# Mutating a minibinder against a very-short-patch-repair endonuclease

The starting design is a 64-residue minibinder that lays three β-strands against its target, a very-short-patch-repair endonuclease from Alphaproteobacteria. All structures and binding effects here are computed, not measured, and may be mistaken.

Target sequence, possibly a single domain: MKRNAETRANAKSLRTNQTPPEQALWNILRGNRLGVKFVRQMVVAPYVADFAARSERLIVELDGDSHAGREAYDAARTAALEAKGWRVIRFTNSEVMTNIEGVARAILIAMGKDF

Starting design: RKTVEVPPGNEIYGVYWFKDSNGEWWVVVVFRNKKTGDLRFKQVLLDSEREARRLFRDVKRMMQ

A model of the two together, with the target as the first chain:
Amino acid sequence: MKRNAETRANAKSLRTNQTPPEQALWNILRGNRLGVKFVRQMVVAPYVADFAARSERLIVELDGDSHAGREAYDAARTAALEAKGWRVIRFTNSEVMTNIEGVARAILIAMGKDF
Amino acid sequence: RKTVEVPPGNEIYGVYWFKDSNGEWWVVVVFRNKKTGDLRFKQVLLDSEREARRLFRDVKRMMQ
């Protein structure tokens, strides 16, 4: 059992680097599990994409409640990425945590896969 | 009976239906914002396979 100080430090590190929704999403994306390679934290200057598949020009983004009130920023970000030839699909933390299988299907749809 | 409405300024990009690992039936619809290209999805929980298949077919008809 971890001590309180160590537990807080570990939890802060995990929250900083990867939240539970980010981990769940990565679990369905990693290892070519959807048939294409995804990379975490890909730089598409000046932005850093949460997850990206270069071969498909697809960006997958989590816009959880910590991003509330950033609708204009998100729209400008999407438009800039679209101008560079990327397609962006966005999910909330709740969507990922309640229906990860549905999220996987939505990503396949965004890549134009039939199934 | 549940339906899917296309949000203003959006178009249907794709649709899928399936039974999840908990035995629940879903329809997933991906929408594309015509102005920005942003993709979002909506999920609809259905009471049965028949209702999920019906909604899927309805959405497919909306796509042509």
């Amino acid at each position: 059992m971890k001590r309180n100080a160590e537990t807080r430090a570990n939890a802060k590190s995990l929250r900083t680097n990867q939240t539970p929704p980010e981990q769940a999403l990565w679990n369905i994306l990693r290892g070519n599990r959807l048939g294409v390679k995804f990379v975490r934290q890909m730089v598409v200057a000046p932005y850093v994409a949460d997850f990206a598949a270069r071969s498909e020009r697809l960006i997958v983004e989590l816009d959880g409640d910590s991003h509330a009130g950033r609708e204009a920023y998100d729209a400008a970000r999407t438009a800039a990425l679209e101008a560079k030839g990327w397609r962006v699909i966005r999910f909330t933390n709740s969507e990922v945590m309640t229906n990860i299988e549905g999220v996987a299907r939505a990503i396949l749809i965004a890549m134009g896969k039939d199934f | 009976r549940k339906t899917v409405e296309v949000p203003p300024g959006n178009e249907i990009y794709g649709v899928y239906w399936f039974k999840d690992s908990n035995g629940e039936w879903w329809v997933v619809v991906v929408f594309r914002n015509k102005k920005t290209g942003d993709l979002r999805f909506k999920q609809v929980l259905l009471d049965s396979e028949r209702e999920a298949r019906r909604l899927f077919r309805d959405v497919k008809r909306m796509m042509q």

The binder's third strand runs alongside a target strand, with binder L39 making backbone hydrogen bonds to target V88 and R90. Next to it, binder D38 and R40 form salt bridges with target R90 and D63. Binder Y13, Y16, F18, V28, V30 and F41 cover a target helix that includes G102, R105, A106 and I109. Near the start of that helix, binder S21 hydrogen-bonds to target E101, while binder W26 and Q43 meet target N99.

In each round a script mutates one binder residue in the template, meaning the best design so far, and the variant is compared with that template.

## Round 1: R40F

Binder R40, on the third strand, forms a salt bridge with target D63 and lies against target R90 despite their like charges. For R40F, predicted binding moves sharply downward. The phenylalanine only grazes target I89 and R90. A neutral ring cannot pair with D63, and it seems to find little to compensate.

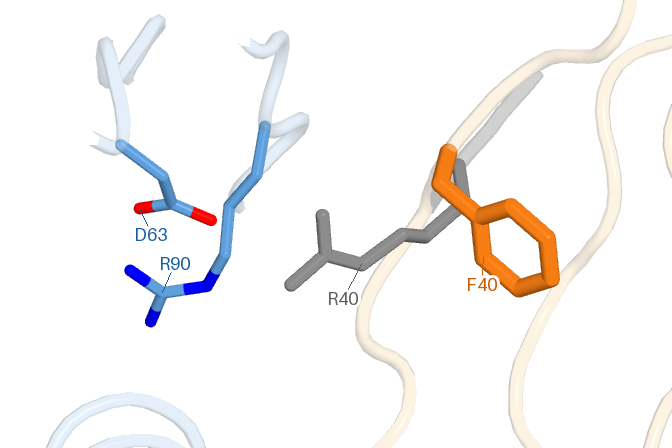
R40F beside target D63 and R90, with the old side chain in gray, the new one in orange and target residues in blue. Throughout, dashed lines are the polar contacts of just the one model drawn; the description keeps to bonds found in a majority of the models.

## Round 2: Y13L

Binder Y13, on the first strand, hydrogen-bonds to target R87 and rests against R87, I109 and A110. Upon Y13L, the complex is predicted to form far less readily. The variant cannot be placed reliably, so its contacts are unknown. Leucine is hydrophobic, but may lack the reach and flat face to span these residues.

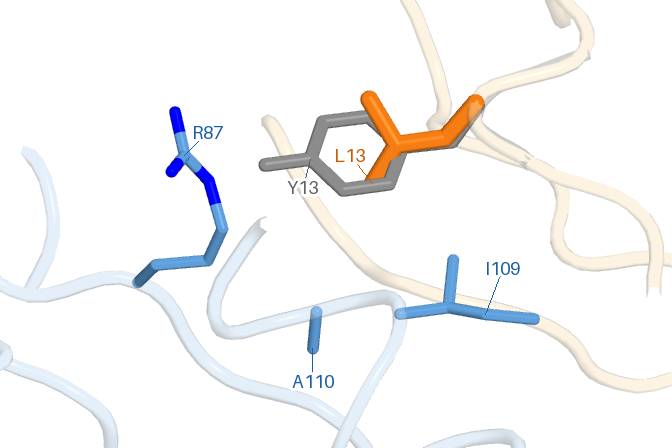
Y13L overlaid on the template's pose, with target R87, I109 and A110.

## Round 3: R40K

Lysine keeps the positive charge with which binder R40 pairs with target D63, beside target R90. In terms of predicted binding, R40K is a step backward from the template. K40 makes no lasting contact with the target. Binder V30 picks up target I89, but binder Y13, S21 and V28 each lose an interaction. Charge alone appears insufficient, perhaps because arginine's longer reach and broad guanidinium group are needed.

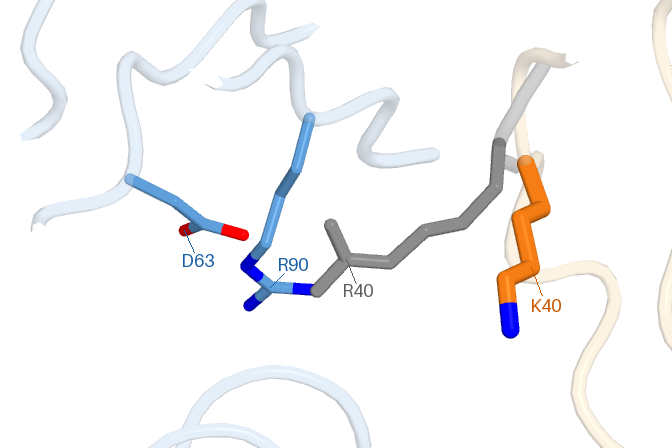
R40K with target D63 and R90.

## Round 4: Y13R

This mutation puts a long, charged side chain where the ring of binder Y13 meets target R87, I109 and A110. Following Y13R, the modelled complex is much less stable, and no dependable pose emerges. A positive charge probably sits badly between target R87 and a nonpolar patch.

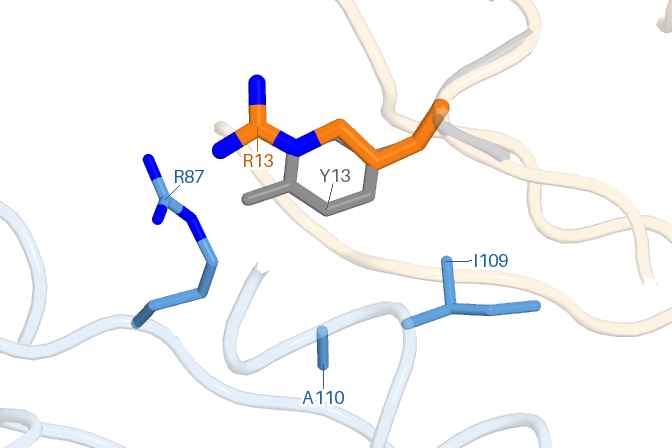
Y13R superimposed on the template's pose, with target R87, I109 and A110.

## Round 5: Q43F

Binder Q43, on the third strand, lies against target N99 and hydrogen-bonds to it. In this model, Q43F appears to leave the binder far worse at binding the target. Its placement becomes uncertain. Phenylalanine cannot replace the amide's hydrogen bond and may be too bulky for the spot.

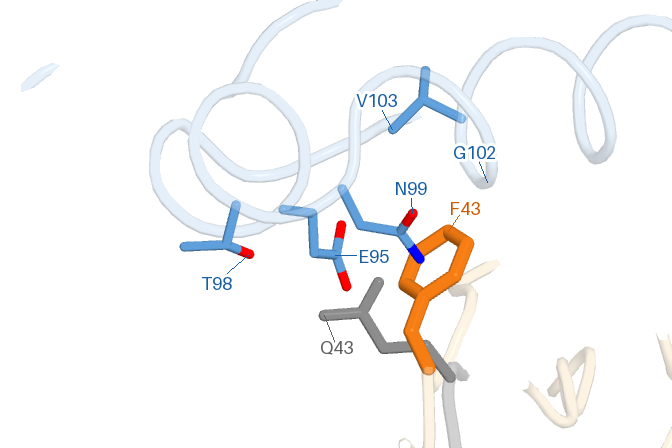
Q43F among target E95, T98, N99, G102 and V103.

## Round 6: D38W

Binder D38, on the third strand, touches target T78 and forms a salt bridge with target R90. After D38W, the predicted interface is plausibly much less stable. The tryptophan contacts target D63, D74, R90, F91 and T92 and hydrogen-bonds to D74, but the whole binder shifts. Although binder Y13, R32 and T36 find new partners, binder F18 loses target E101, G102 and R105. The large ring seems to fit only at the expense of contacts with that helix.

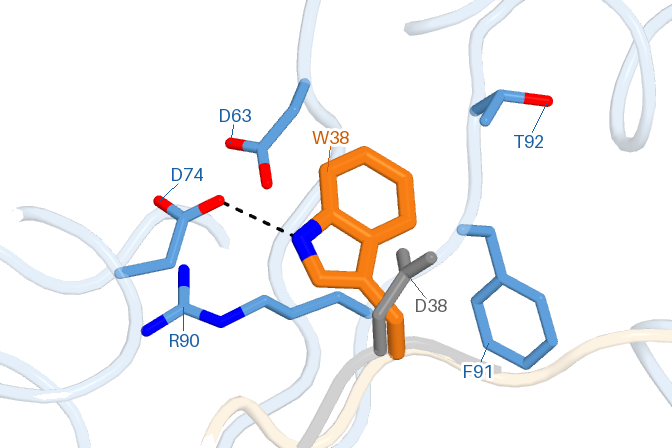
D38W with the template laid onto the new pose, showing target D63, D74, R90, F91 and T92.

## Round 7: D20E

Binder D20, on the first strand, only brushes target E101. With D20E, the direction of predicted binding is steeply downward. The longer side chain lies against E101, bringing negative charges together. Binder S21 loses its hydrogen bonds to E101, and binder R40 loses contact with target R90. Repulsion may be disturbing the neighbouring loop's hold on the target.

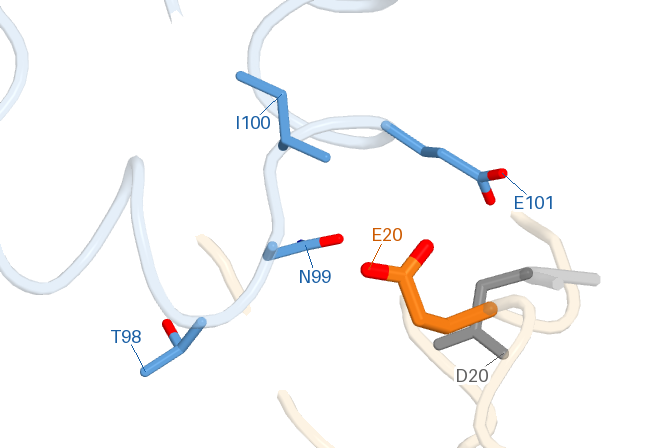
D20E near target T98, N99, I100 and E101.

## Round 8: Q43R

Here arginine replaces binder Q43, the hydrogen-bonding partner of target N99. Upon Q43R, the complex is expected to form much less readily, and the model settles on no trustworthy arrangement. Arginine can donate hydrogen bonds, so taken with Q43F this suggests that glutamine's size and neutral amide matter more than polarity in general.

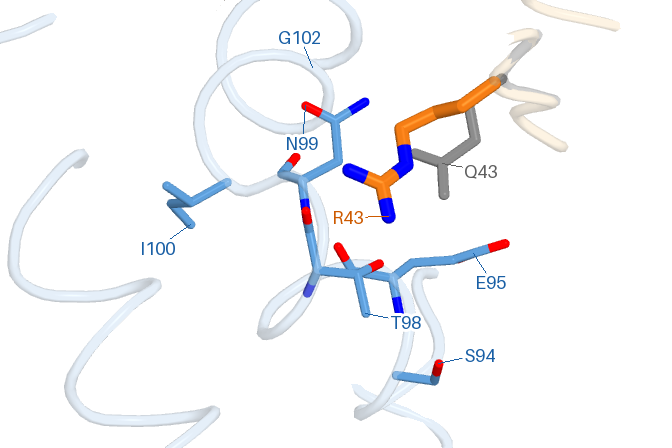
Q43R overlaid on the template's pose, with target S94, E95, T98, N99 and G102.

## Round 9: G37A

Binder G37, at the start of the third strand, makes only glancing contact with target E82 and V88. In terms of predicted binding, G37A is an improvement over the template. The added methyl group rests against E82, though binder V28 loses contact with target A106. Alanine may fill a small gap and restrain a flexible backbone. G37A is carried forward into the template.

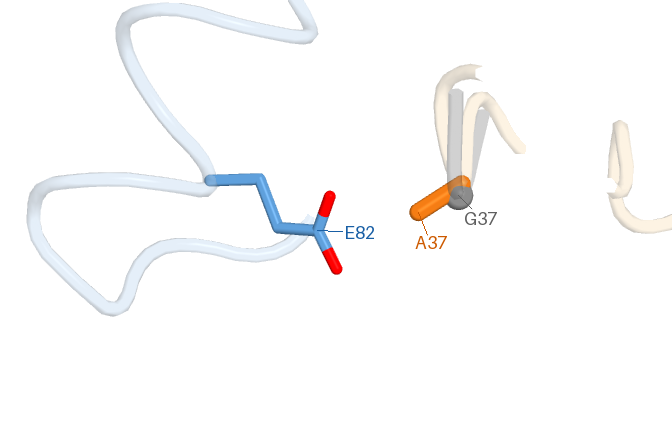
G37A next to target E82.

## Round 10: F41D

Binder F41, on the third strand, nestles among target F91, E95, G102, V103 and A106. Following F41D, the computed complex is far less stable, with no reliable binding position. Aspartate would remove the ring and put a negative charge into a largely nonpolar pocket bordered by acidic E95, both likely to be costly.

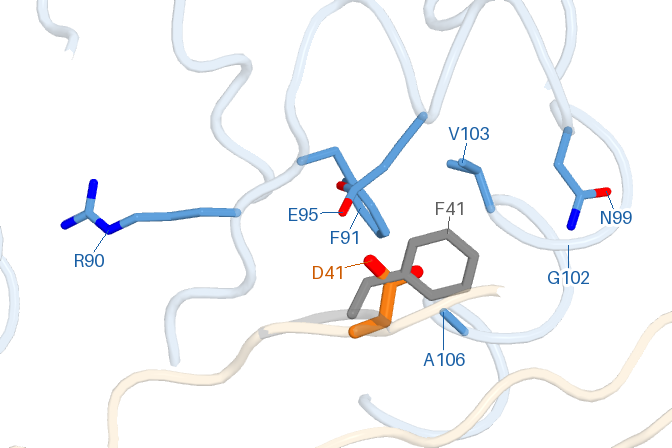
F41D superimposed on the template's pose, with target F91, E95, G102, V103 and A106.

## Round 11: R40K

R40K is now tried on the template carrying A37, where binder R40 forms salt bridges with target D63 and D74 and lies against target R90. In this model, the mutation appears to leave the binder much worse at binding. This time the binder as a whole cannot be placed with confidence. Both lysine variants and R40F fit the idea that this acidic patch calls for arginine's shape as well as its charge.

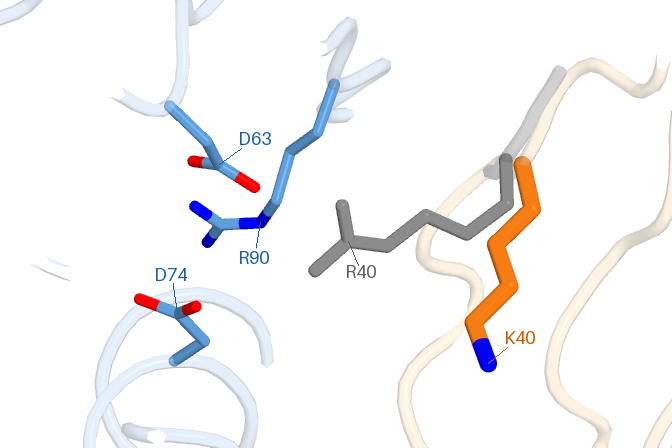
R40K overlaid on the template's pose, with target D63, D74 and R90.

## Round 12: F41G

Glycine removes the side chain that binder F41 sets among target F91, E95, G102, V103 and A106. The modelled interface after F41G is plausibly far less stable. G41 merely skims the pocket, binder L39 loses target R87, and binder Q43 loses its hydrogen bond to target N99. New contacts from binder V28 and Q43 to the helix evidently do not compensate. Since glycine adds no charge, losing the ring seems damaging in itself.

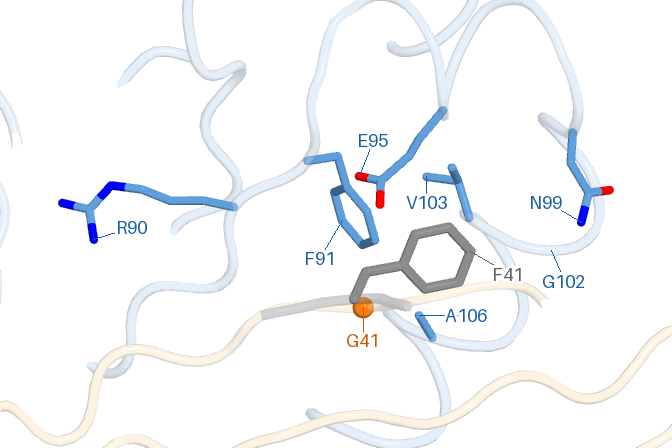
F41G among target F91, E95, G102, V103 and A106.

## Round 13: D38K

In the current template, binder D38 touches and hydrogen-bonds to target T78 and pairs with target R90. For D38K, predicted binding heads strongly downward. The lysine makes only faint contact with target E82. Binder S21 loses a hydrogen bond to target E101, and binder T36 and A37 come away from target A75 and E82. A long, positive side chain is probably unwelcome beside R90.

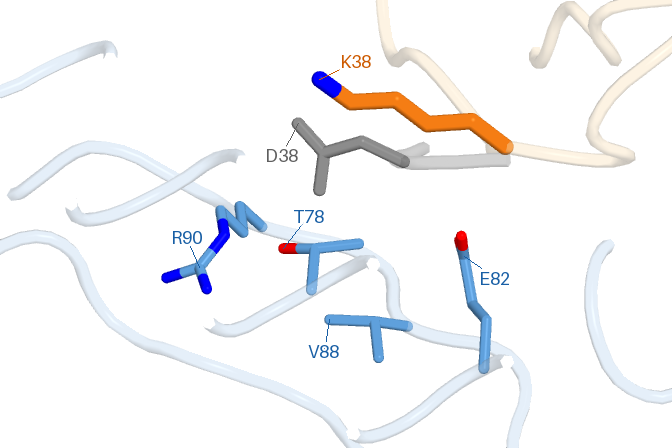
D38K with target T78, E82, V88 and R90.

## Round 14: Y16R

Binder Y16, on the first strand, leans on target R105 and F115. Upon Y16R, the complex is predicted to form more readily. The arginine lies against target I109 and F115, and binder V28 regains target A106. Its long aliphatic stem may suit these hydrophobic residues while its charged tip stays exposed near acidic target D114. Y16R joins G37A in the template.

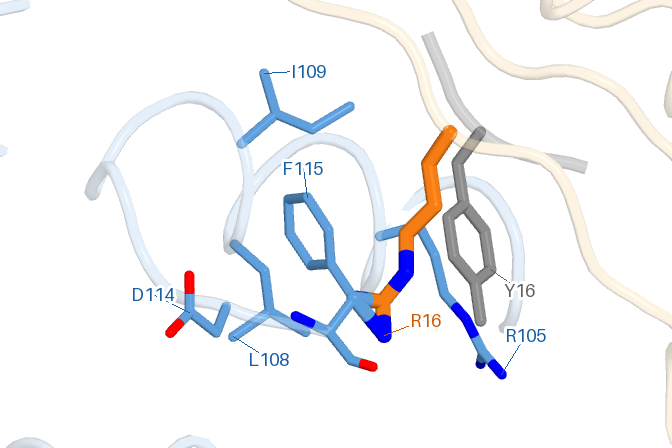
Y16R with target R105, L108, I109, D114 and F115.

## Round 15: F18Y

Binder F18, on the first strand, contacts target E101, G102 and R105. In terms of expected binding, F18Y is a gain over the template. The tyrosine hydrogen-bonds to the backbone of G102 and rests against target R105 and F115. Binder V28 gains target I109, while binder W26 and L39 lose target N99 and A110, respectively. The hydroxyl likely helps by anchoring the ring to the helix. F18Y is kept alongside G37A and Y16R.

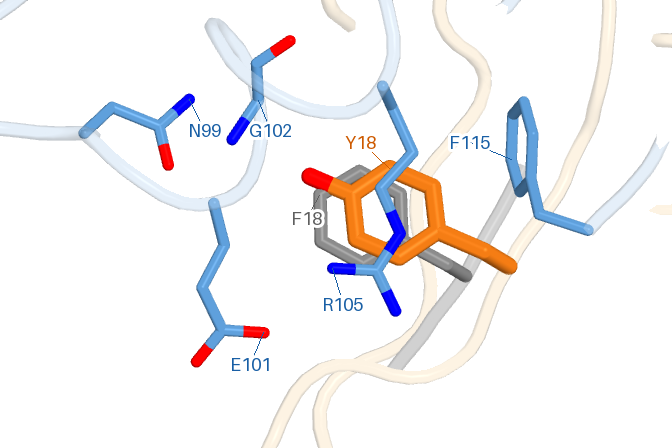
F18Y with target N99, E101, G102, R105 and F115.

## Round 16: Y13F

Binder Y13 still covers target R87, I109 and A110, and now hydrogen-bonds to the A110 backbone as well as to R87. Following Y13F, the predicted complex is about equally stable. Phenylalanine loses the hydrogen bonds but covers the same residues, and binder L39 regains target A110. Set beside Y13L and Y13R, this points to the aromatic ring as the important feature. The template keeps Y13.

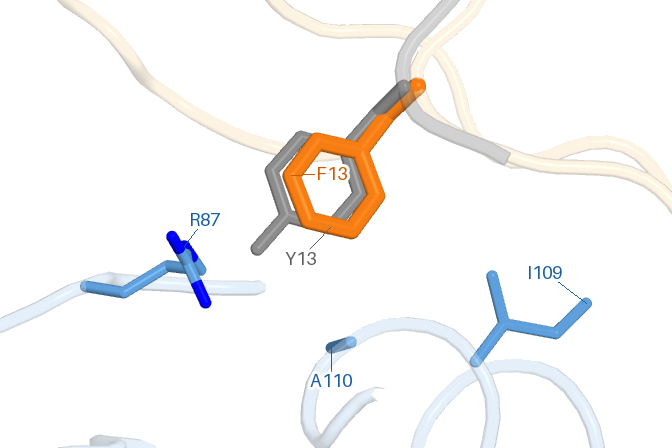
Y13F against target R87, I109 and A110.

## Round 17: Q43F

Q43F returns on the updated template, where binder Q43 still touches and hydrogen-bonds to target N99. In this model, it appears to leave the binder far poorer at binding. Again no credible pose is found. The mutations adopted elsewhere apparently do not make this site any more accepting of a bulky ring.

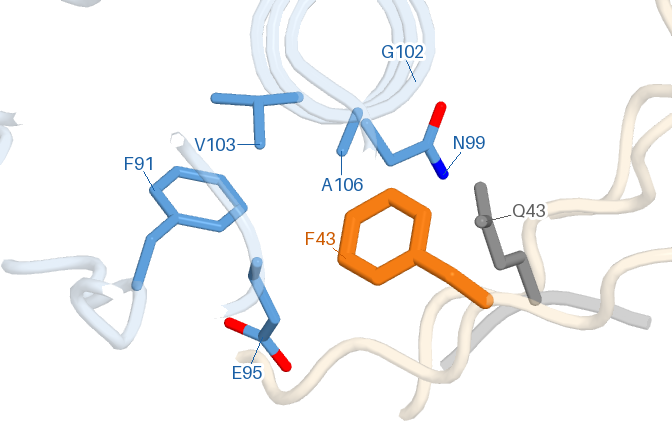
Q43F among target F91, E95, N99, G102, V103 and A106.

## Round 18: R32L

Binder R32, on the second strand, forms a salt bridge with target E82 in this template. After R32L, the computed interface is plausibly about as stable as before. The leucine just brushes target R87. Binder Y13 loses its interactions with target R87 and I109, binder D20 nears the like charge of target E101, and binder L39 gains target A110. The salt bridge looks dispensable, though the contacts do not explain why the losses at Y13 cost so little. The template keeps R32.

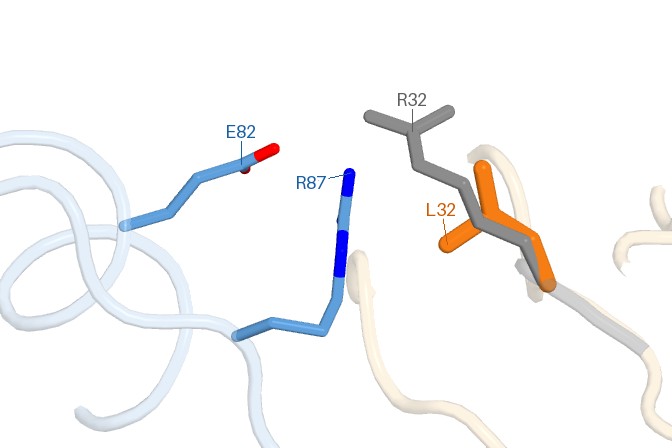
R32L near target E82 and R87.

## Round 19: D38L

Leucine takes the place of binder D38, which touches and hydrogen-bonds to target T78 and forms a salt bridge with target R90. For D38L, predicted binding moves neither clearly up nor down. The leucine lies against target T78, V88 and R90. Binder T36 gains target T78 and binder L39 gains target A110, while binder R32 loses its bridge to target E82. Nonpolar contact seems able to stand in for the polar interactions, so the earlier results with tryptophan and lysine more likely reflect bulk or positive charge. The template keeps D38.

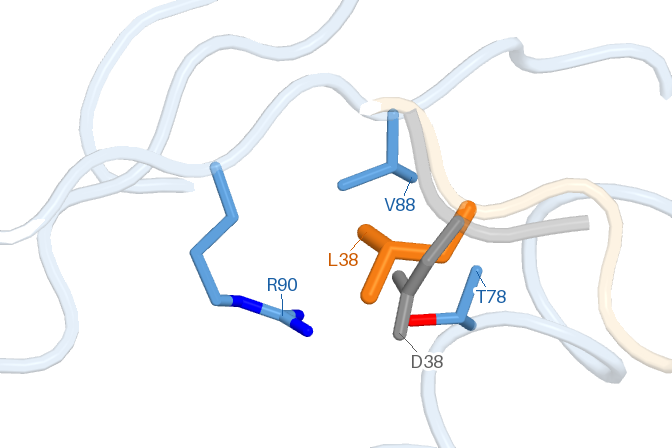
D38L with target T78, V88 and R90.

## The final design

The best design combines G37A, Y16R and F18Y. It is predicted to bind far better than the starting design, and its interface is modelled with confidence. In this complex, binder R16 also forms a salt bridge with target D114.

Final sequence: RKTVEVPPGNEIYGVRWYKDSNGEWWVVVVFRNKKTADLRFKQVLLDSEREARRLFRDVKRMMQ

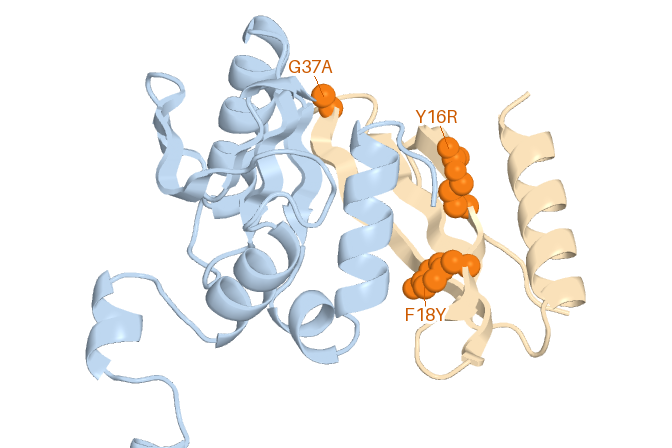
The final complex, with the target in pale blue, the binder in pale orange and the side chains that differ from the start as orange spheres.

## What this target wants from a binder

The predictions favor a binder that pairs its backbone with target V88 and R90 and covers the neighbouring helix. On the third strand, they favor F41 in the pocket around target F91, V103 and A106, R40 facing target D63, and Q43 at target N99. Every replacement tried at these positions lowers predicted binding, even lysine for arginine.

On the binder's first strand, they favor an aromatic ring at position 13, either tyrosine or phenylalanine, over target R87, I109 and A110. Arginine at 16 suits target I109, D114 and F115, and tyrosine at 18 reaches the target's G102 backbone. Near target E82, alanine is preferred to glycine at binder position 37. Binder position 38 accepts aspartate or leucine, and position 32 accepts arginine or leucine, so not every modelled salt bridge is needed.

The predictions argue against tryptophan or lysine at binder position 38, leucine or arginine at 13, larger side chains at 43, and an empty or charged pocket at 41. They also disfavor glutamate at binder position 20, which brings a negative charge up against target E101, the partner of binder S21.